# Shaping a nanobody against a ribonuclease P protein

A tyrosine sits on a beta strand of the ribonuclease P protein component from Phascolarctobacterium faecium, offering a partner both an aromatic ring and a hydroxyl group. Nonpolar side chains share the site with it, as do several lysines and arginines.

Target sequence: MVYTTGRSVVDSLSVLYVLPLDAEGPKIGFAVGKKIGNAVVRNRVKRMMREVFRHHKSELLTNVQLIWVARKKLAAADLKTYDRVFMRLAKRAALLK

Starting nanobody: QVQLQESGGGSVQPGGSLTLSCAASGYLFDEELIGWFRQAPGKENEGVAAILVDIRFTTYADSVKGRFTISRDNAKDTVYLRMNSLKPEDTAIYYCASIGYSVSSSESPPYWGQGTQVTVSS

That tyrosine is the target's Tyr17, and at the outset the binder meets it with Leu33, Leu52 and Ile99, from the binding loops CDR1, CDR2 and CDR3 respectively. Numbering is sequential along each chain and follows no antibody scheme. All structures and binding changes here come from computation, with nothing measured at the bench. Each mutant is made from the running best and compared with it.

## 1. Glu32Tyr

Q: What happens when Glu32Tyr trades an acid in CDR1 for an aromatic ring?

A: The predicted effect is neutral, and the starting design remains the running best. Either side chain only grazes the target's Tyr17, so the new ring apparently finds little to lean on.

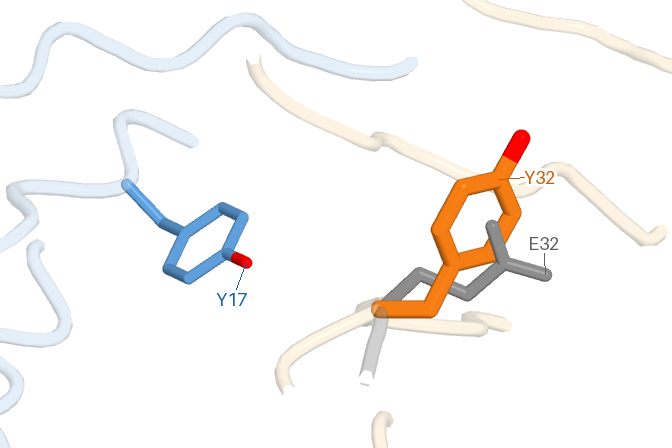
Glu32Tyr beside target Tyr17, with the old side chain in gray, the new one in orange and the target residue in blue. These views use one predicted model apiece and draw its polar contacts as dashes; the discussion ignores those that don't recur across predictions.

## 2. Arg56Pro

Q: How does CDR2 respond to the rigid proline of Arg56Pro?

A: With no appreciable predicted effect, so arginine stays. It has no lasting target contact, and proline merely brushes the target's Gly33. Changes elsewhere may cancel: binder Asp30 gains a salt bridge to target Lys35, while framework Phe37 leaves target Leu19 and Pro20.

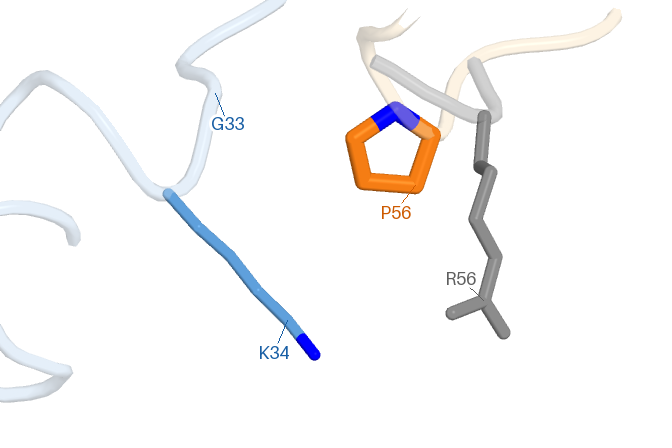
Arg56Pro with target Gly33 and Lys34.

## 3. Leu33Phe

Q: Leu33Phe enlarges a nonpolar side chain in CDR1. What follows?

A: The predicted effect is strongly negative, and leucine is retained. It nestles against the target's Tyr17, Leu19 and Ile67, whereas the mutant cannot be placed reliably on the target. The ring may be too bulky, but there are no dependable new contacts to confirm that.

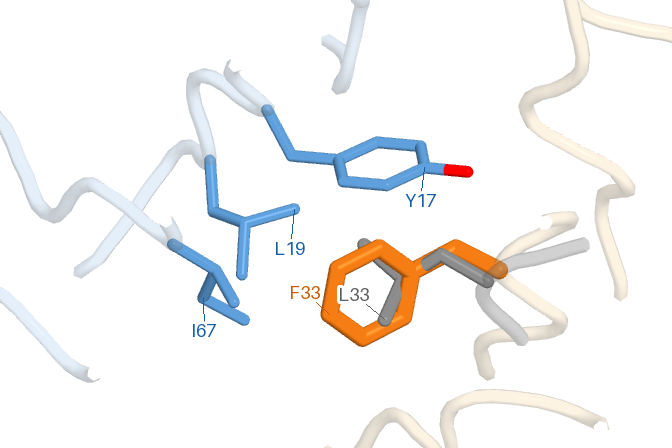
Leu33Phe with target Tyr17, Leu19 and Ile67.

## 4. Glu107Gly/Pro109Phe/Pro110Lys

Q: What comes of rewriting CDR3 with Glu107Gly/Pro109Phe/Pro110Lys?

A: A positive predicted effect makes this the running best. Where Glu107 only skimmed the target's Arg7 and Ser8, Gly107 hydrogen-bonds to Ser8, backbone to backbone. Phe109 rests on target Thr5 and Gly6, where proline had no regular partner. Lys110 gives up Pro110's faint touch on that pair, and the whole binder shifts. Flexible glycine plausibly lets the loop approach the strand while the ring adds nonpolar contact, but this mutant cannot apportion the credit.

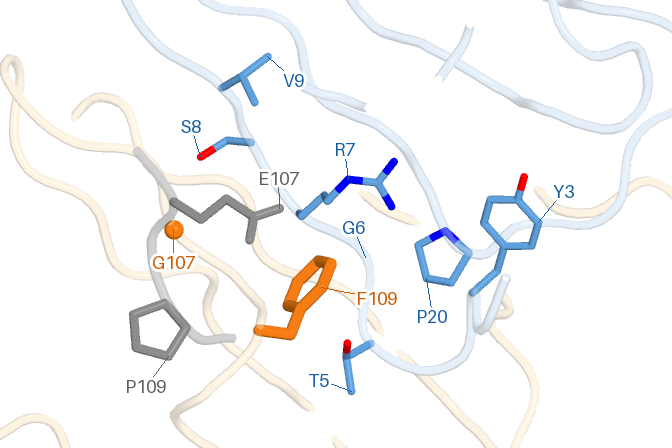
Glu107Gly/Pro109Phe with target residues including Thr5, Gly6, Arg7, Ser8 and Pro20.

## 5. Tyr101Trp

Q: What does the larger ring system of Tyr101Trp do in CDR3?

A: Its predicted effect is negative, so tyrosine stays. Tyr101 lightly touches the target's Val10, Val15 and Tyr17, while tryptophan finds no settled partner. Among other rearrangements, binder Ile55 leaves target Ala31. Perhaps the indole cannot fit where tyrosine lies.

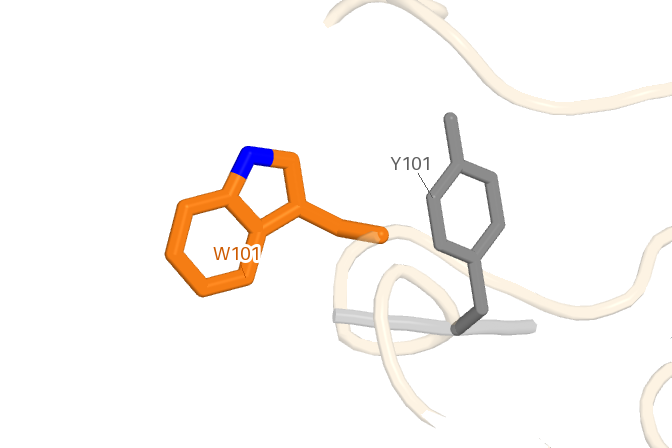
Tyr101Trp, with the old binder laid onto the new pose and no target residue near enough to draw.

## 6. Thr59Gly

Q: Thr59Gly removes a CDR2 side chain altogether. Which way does the prediction move?

A: The predicted effect is positive, and Gly59 joins the running best. Threonine lay against the target's Leu21 and hydrogen-bonded to its Gln65; glycine hardly reaches either. Binder Asp62 also loses its salt bridge to target Lys27, while the backbone of binder Glu31 gains a hydrogen bond to target Tyr17. The lost contacts do not explain a gain, though removing a branched side chain may let the binder settle more comfortably.

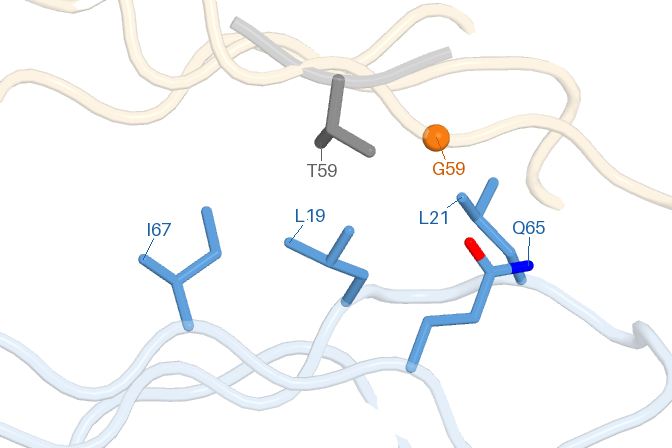
Thr59Gly with target Leu19, Leu21, Gln65 and Ile67.

## 7. Ser104Asp

Q: Does adding a negative charge to CDR3 through Ser104Asp matter?

A: The predicted effect is negligible, and serine remains. It just reaches the target's Val10, while aspartate holds on to nothing, finding no partner among the target's basic residues.

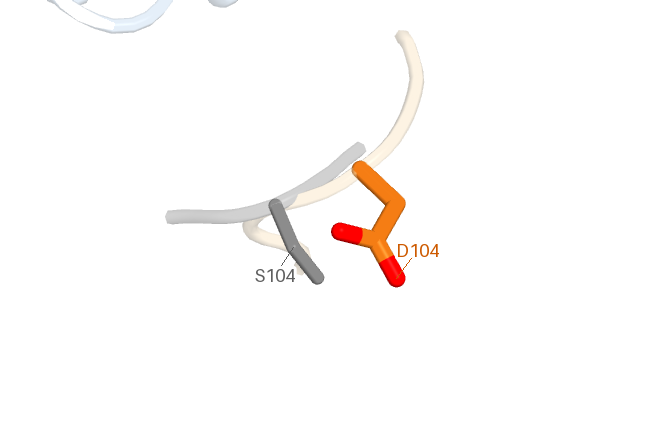
Ser104Asp, with no target residue close enough to show.

## 8. Ile99Tyr

Q: And if Ile99Tyr puts a ring and a hydroxyl near the start of CDR3?

A: The predicted effect is negative; isoleucine keeps its place. Ile99 lies against the target's Arg7 and Tyr17. Tyrosine retains the Tyr17 contact and hydrogen-bonds to target Ser8, but binder Glu31 and Leu33 both lose their hold on Tyr17, and Glu31 loses its salt bridge to target Lys35. The longer side chain seems to win its bond at CDR1's expense.

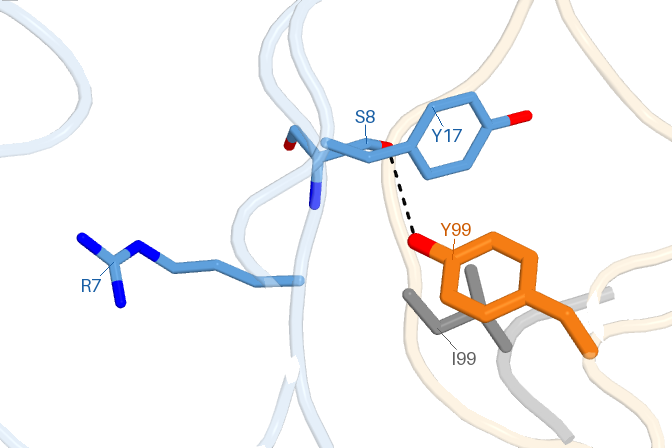
Ile99Tyr with target Arg7, Ser8 and Tyr17.

## 9. Glu31Asp

Q: Glu31Asp shortens a CDR1 acid by one carbon. What is the result?

A: A neutral predicted effect, leaving glutamate in place. The backbone hydrogen bond to target Tyr17 survives, but the salt bridge to target Lys35 disappears. That bridge probably contributes little, as is common for ion pairs exposed to water.

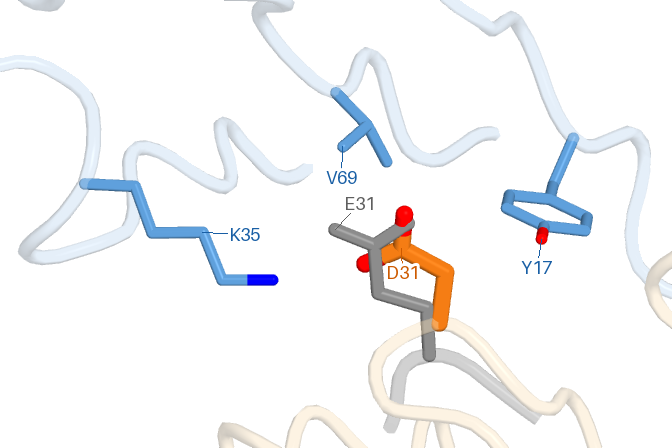
Glu31Asp with target Tyr17, Lys35 and Val69.

## 10. Leu33Phe

Q: How does Leu33Phe fare now that CDR2 and CDR3 have changed?

A: Again the predicted effect is strongly negative, and the replacement is dropped. Phenylalanine keeps leucine's contacts with target Tyr17 and Leu19 and even adds Ile67, while the backbone of binder Tyr60 loses a hydrogen bond to target Gln65. These changes hardly account for so large a penalty; a poor fit for the rigid ring is one possibility.

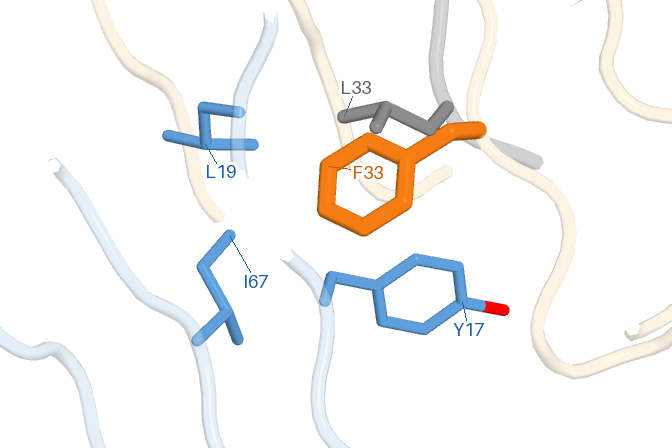
Leu33Phe among target Tyr17, Leu19 and Ile67.

## 11. Leu52Phe

Q: What about the same exchange in CDR2, Leu52Phe?

A: Here the predicted effect is neutral, and the running best is unchanged. Leucine meets the target's Tyr17 and Ile67, and phenylalanine extends the contact to Ala31 and Val69. There appears to be room for a ring, although filling it brings no computed advantage.

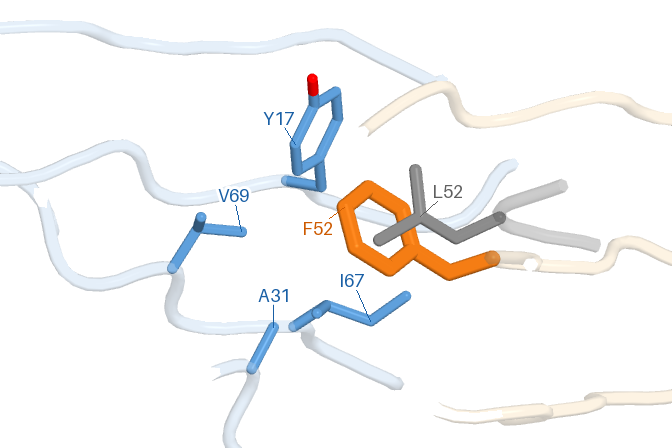
Leu52Phe with target Tyr17, Ala31, Ile67 and Val69.

## 12. Ser105Glu

Q: Ser105Glu brings a long acidic side chain into CDR3. What should we expect?

A: Essentially no predicted effect, so serine stays. Both residues make only glancing contact with the target's Ser8 and Val10, neither of which offers a complementary charge.

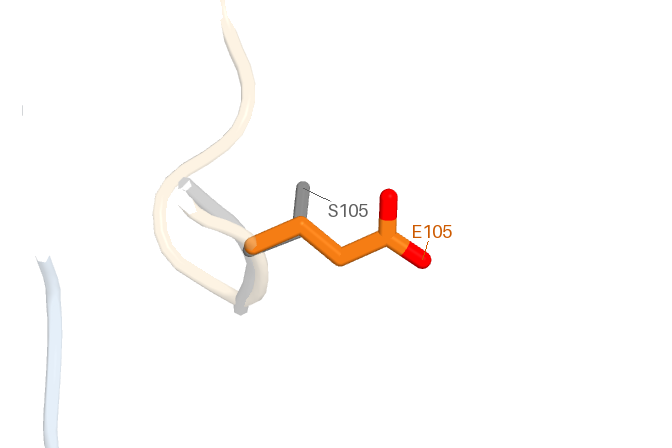
Ser105Glu, with no target residue within drawing distance.

## 13. Phe109Thr

Q: What happens when Phe109Thr swaps a CDR3 ring for a small polar group?

A: The predicted effect is negative, and phenylalanine is kept. In the running best it sits against the target's Gly6 and Pro20, whereas threonine makes no persistent contact. The binder shifts, and its Glu31 and Leu52 lose their contacts with target Tyr17. This suggests that the ring helps hold the whole nanobody in position.

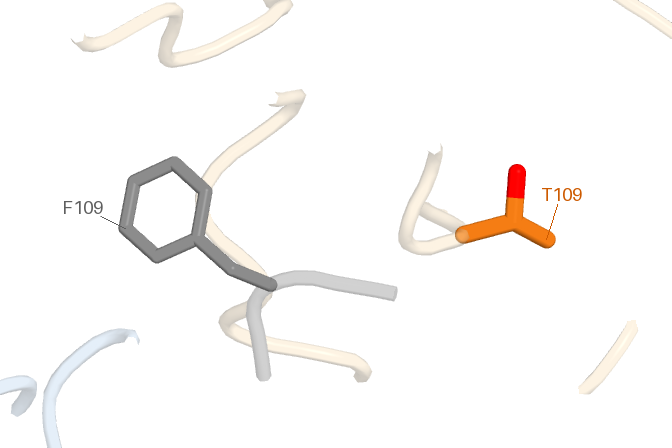
Phe109Thr, with the old binder superimposed on the new pose and no target residue near enough to draw.

## 14. Ser105Thr

Q: Does the extra methyl group of Ser105Thr make a difference in CDR3?

A: The predicted effect is neutral, and the mutant is set aside. Serine brushes target Ser8 and Val10, threonine only Val10. Together with the glutamate result, this points to a tolerant position at the interface's edge.

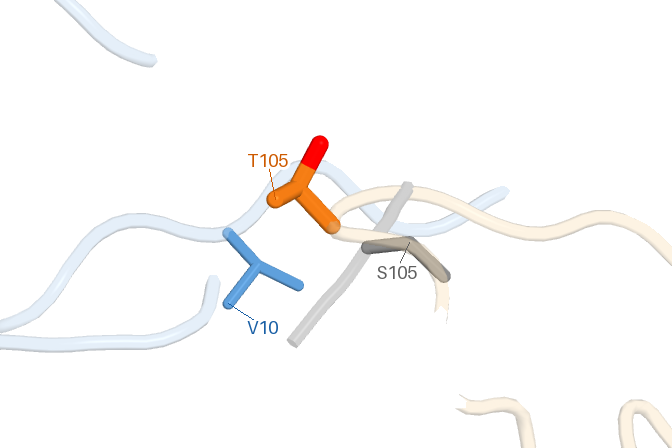
Ser105Thr beside target Val10.

## 15. Leu33Met

Q: How does a flexible, unbranched side chain do in CDR1, with Leu33Met?

A: It has a negative predicted effect, so leucine stays. Methionine preserves the contacts with target Tyr17 and Leu19 and reaches Pro20 as well. The bond from binder Tyr60 to target Gln65 is lost, but neutral mutants lose it too. Since methionine and phenylalanine are both nonpolar, leucine's compact, branched shape is the likelier distinction.

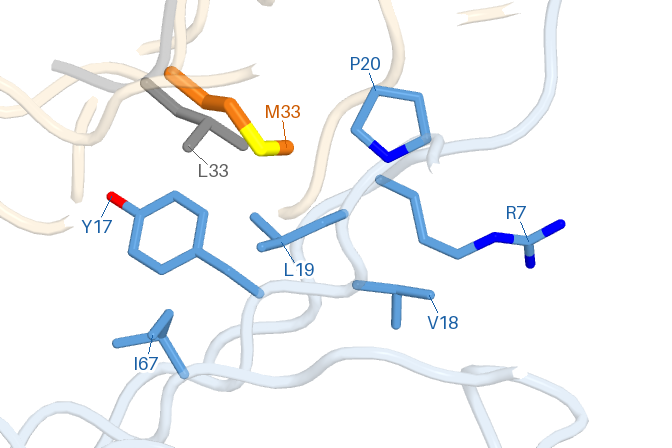
Leu33Met with target residues including Tyr17, Leu19, Pro20 and Ile67.

## 16. Phe57Ile

Q: Phe57Ile exchanges a CDR2 ring for a branched aliphatic group. How does it fare?

A: The predicted effect is positive, and Ile57 enters the running best. Phenylalanine lay over the target's Ile28, Gly29 and Ile67; isoleucine covers Gly29, Ala31 and Ile67. Binder Ile99 also gains contact with target Ser8. The smaller side chain may sit more snugly on these strands while keeping the contact nonpolar.

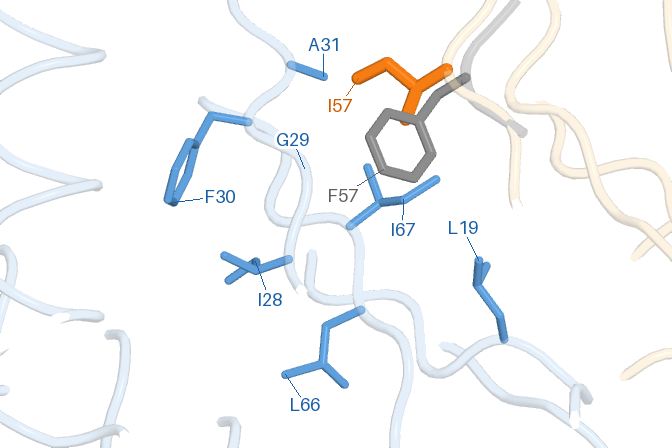
Phe57Ile with target residues including Ile28, Gly29, Ala31 and Ile67.

## 17. Val53Ile/Gly59Thr/Val103Gly

Q: What results from altering CDR2 and CDR3 together with Val53Ile/Gly59Thr/Val103Gly?

A: The predicted effect is strongly negative, and none is carried forward. Binder position 53 has no firm target contact either way, and position 103 keeps its backbone bond to target Arg71. Thr59 presses on target Leu19 and Leu21 and bonds to Gln65 again, while binder Leu52 loses target Ile67 and binder Ile57 loses target Gly29. Threonine may prop CDR2 away, consistent with mutant 6, but the other replacements could share the blame.

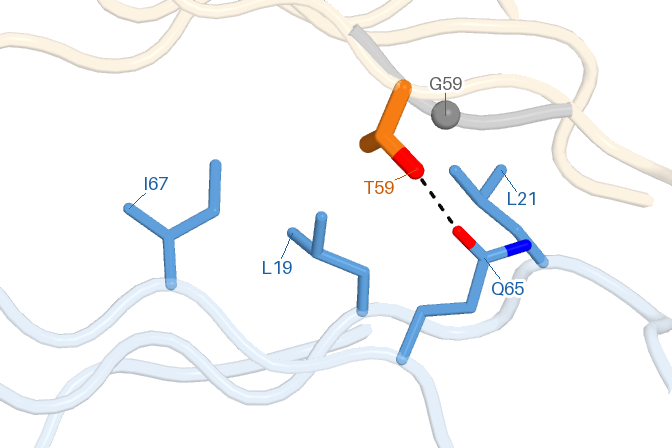
Gly59Thr with target Leu19, Leu21, Gln65 and Ile67.

## 18. Ser102Trp/Gly107Asn/Phe109Leu

Q: Where does Ser102Trp/Gly107Asn/Phe109Leu, all in CDR3, take the design?

A: A strongly negative predicted effect leaves the running best as it is. Trp102 lacks even serine's light touch on target Val10. Asn107 loses glycine's backbone bonds to target Ser8, and Leu109 only grazes target Thr5, abandoning Gly6 and Pro20. CDR3 appears to loosen from the target, though no single replacement can be held responsible.

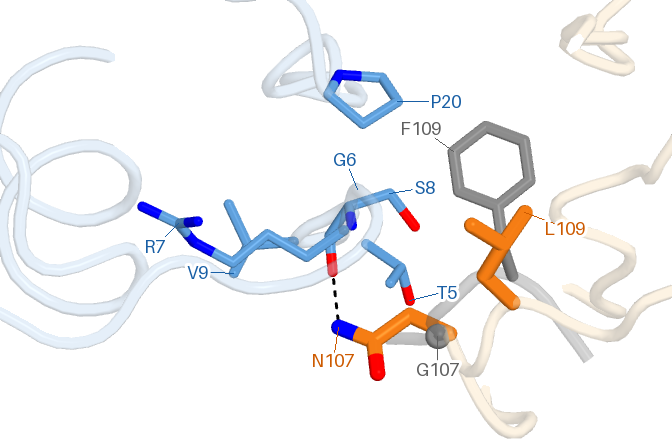
Gly107Asn/Phe109Leu with target residues including Thr5, Gly6, Arg7, Ser8 and Pro20.

## What this target wants

The overall best is mutant 16, carrying Phe57Ile/Thr59Gly/Glu107Gly/Pro109Phe/Pro110Lys. Relative to the start, the predicted effect is strongly positive, and the interface is modelled with confidence.

Final nanobody: QVQLQESGGGSVQPGGSLTLSCAASGYLFDEELIGWFRQAPGKENEGVAAILVDIRITGYADSVKGRFTISRDNAKDTVYLRMNSLKPEDTAIYYCASIGYSVSSSGSFKYWGQGTQVTVSS

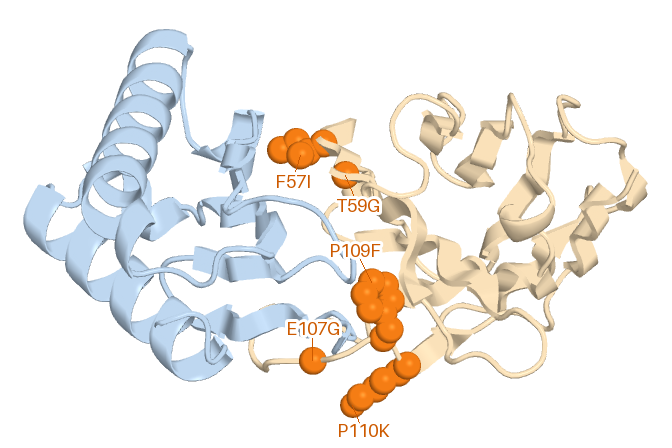
The whole final complex, with the target in pale blue, the binder in pale orange and the side chains that differ from the start as orange spheres.

The predictions favor compact, branched nonpolar side chains over the target's strands: binder Leu33 on target Tyr17 and Leu19, Ile99 on target Arg7, Ser8 and Tyr17, and Ile57 on target Gly29, Ala31 and Ile67. Binder position 52 accepts leucine or phenylalanine, and position 59 does better with glycine than threonine.

In CDR3, they favor Phe109 against target Gly6 and Pro20, and Tyr101 beside target Val15. Gly107 pairs its backbone with target Ser8 and looks worth keeping, although it is never tested alone.

The replacements to avoid, as modelled, are phenylalanine or methionine at binder position 33, tyrosine at 99, tryptophan at 101 and threonine at 109. Acids at 104 or 105 bring no predicted benefit despite the target's many basic residues. Overall, the predictions favor side chains shaped to fit the surface around the target's Tyr17 over added bulk or charge.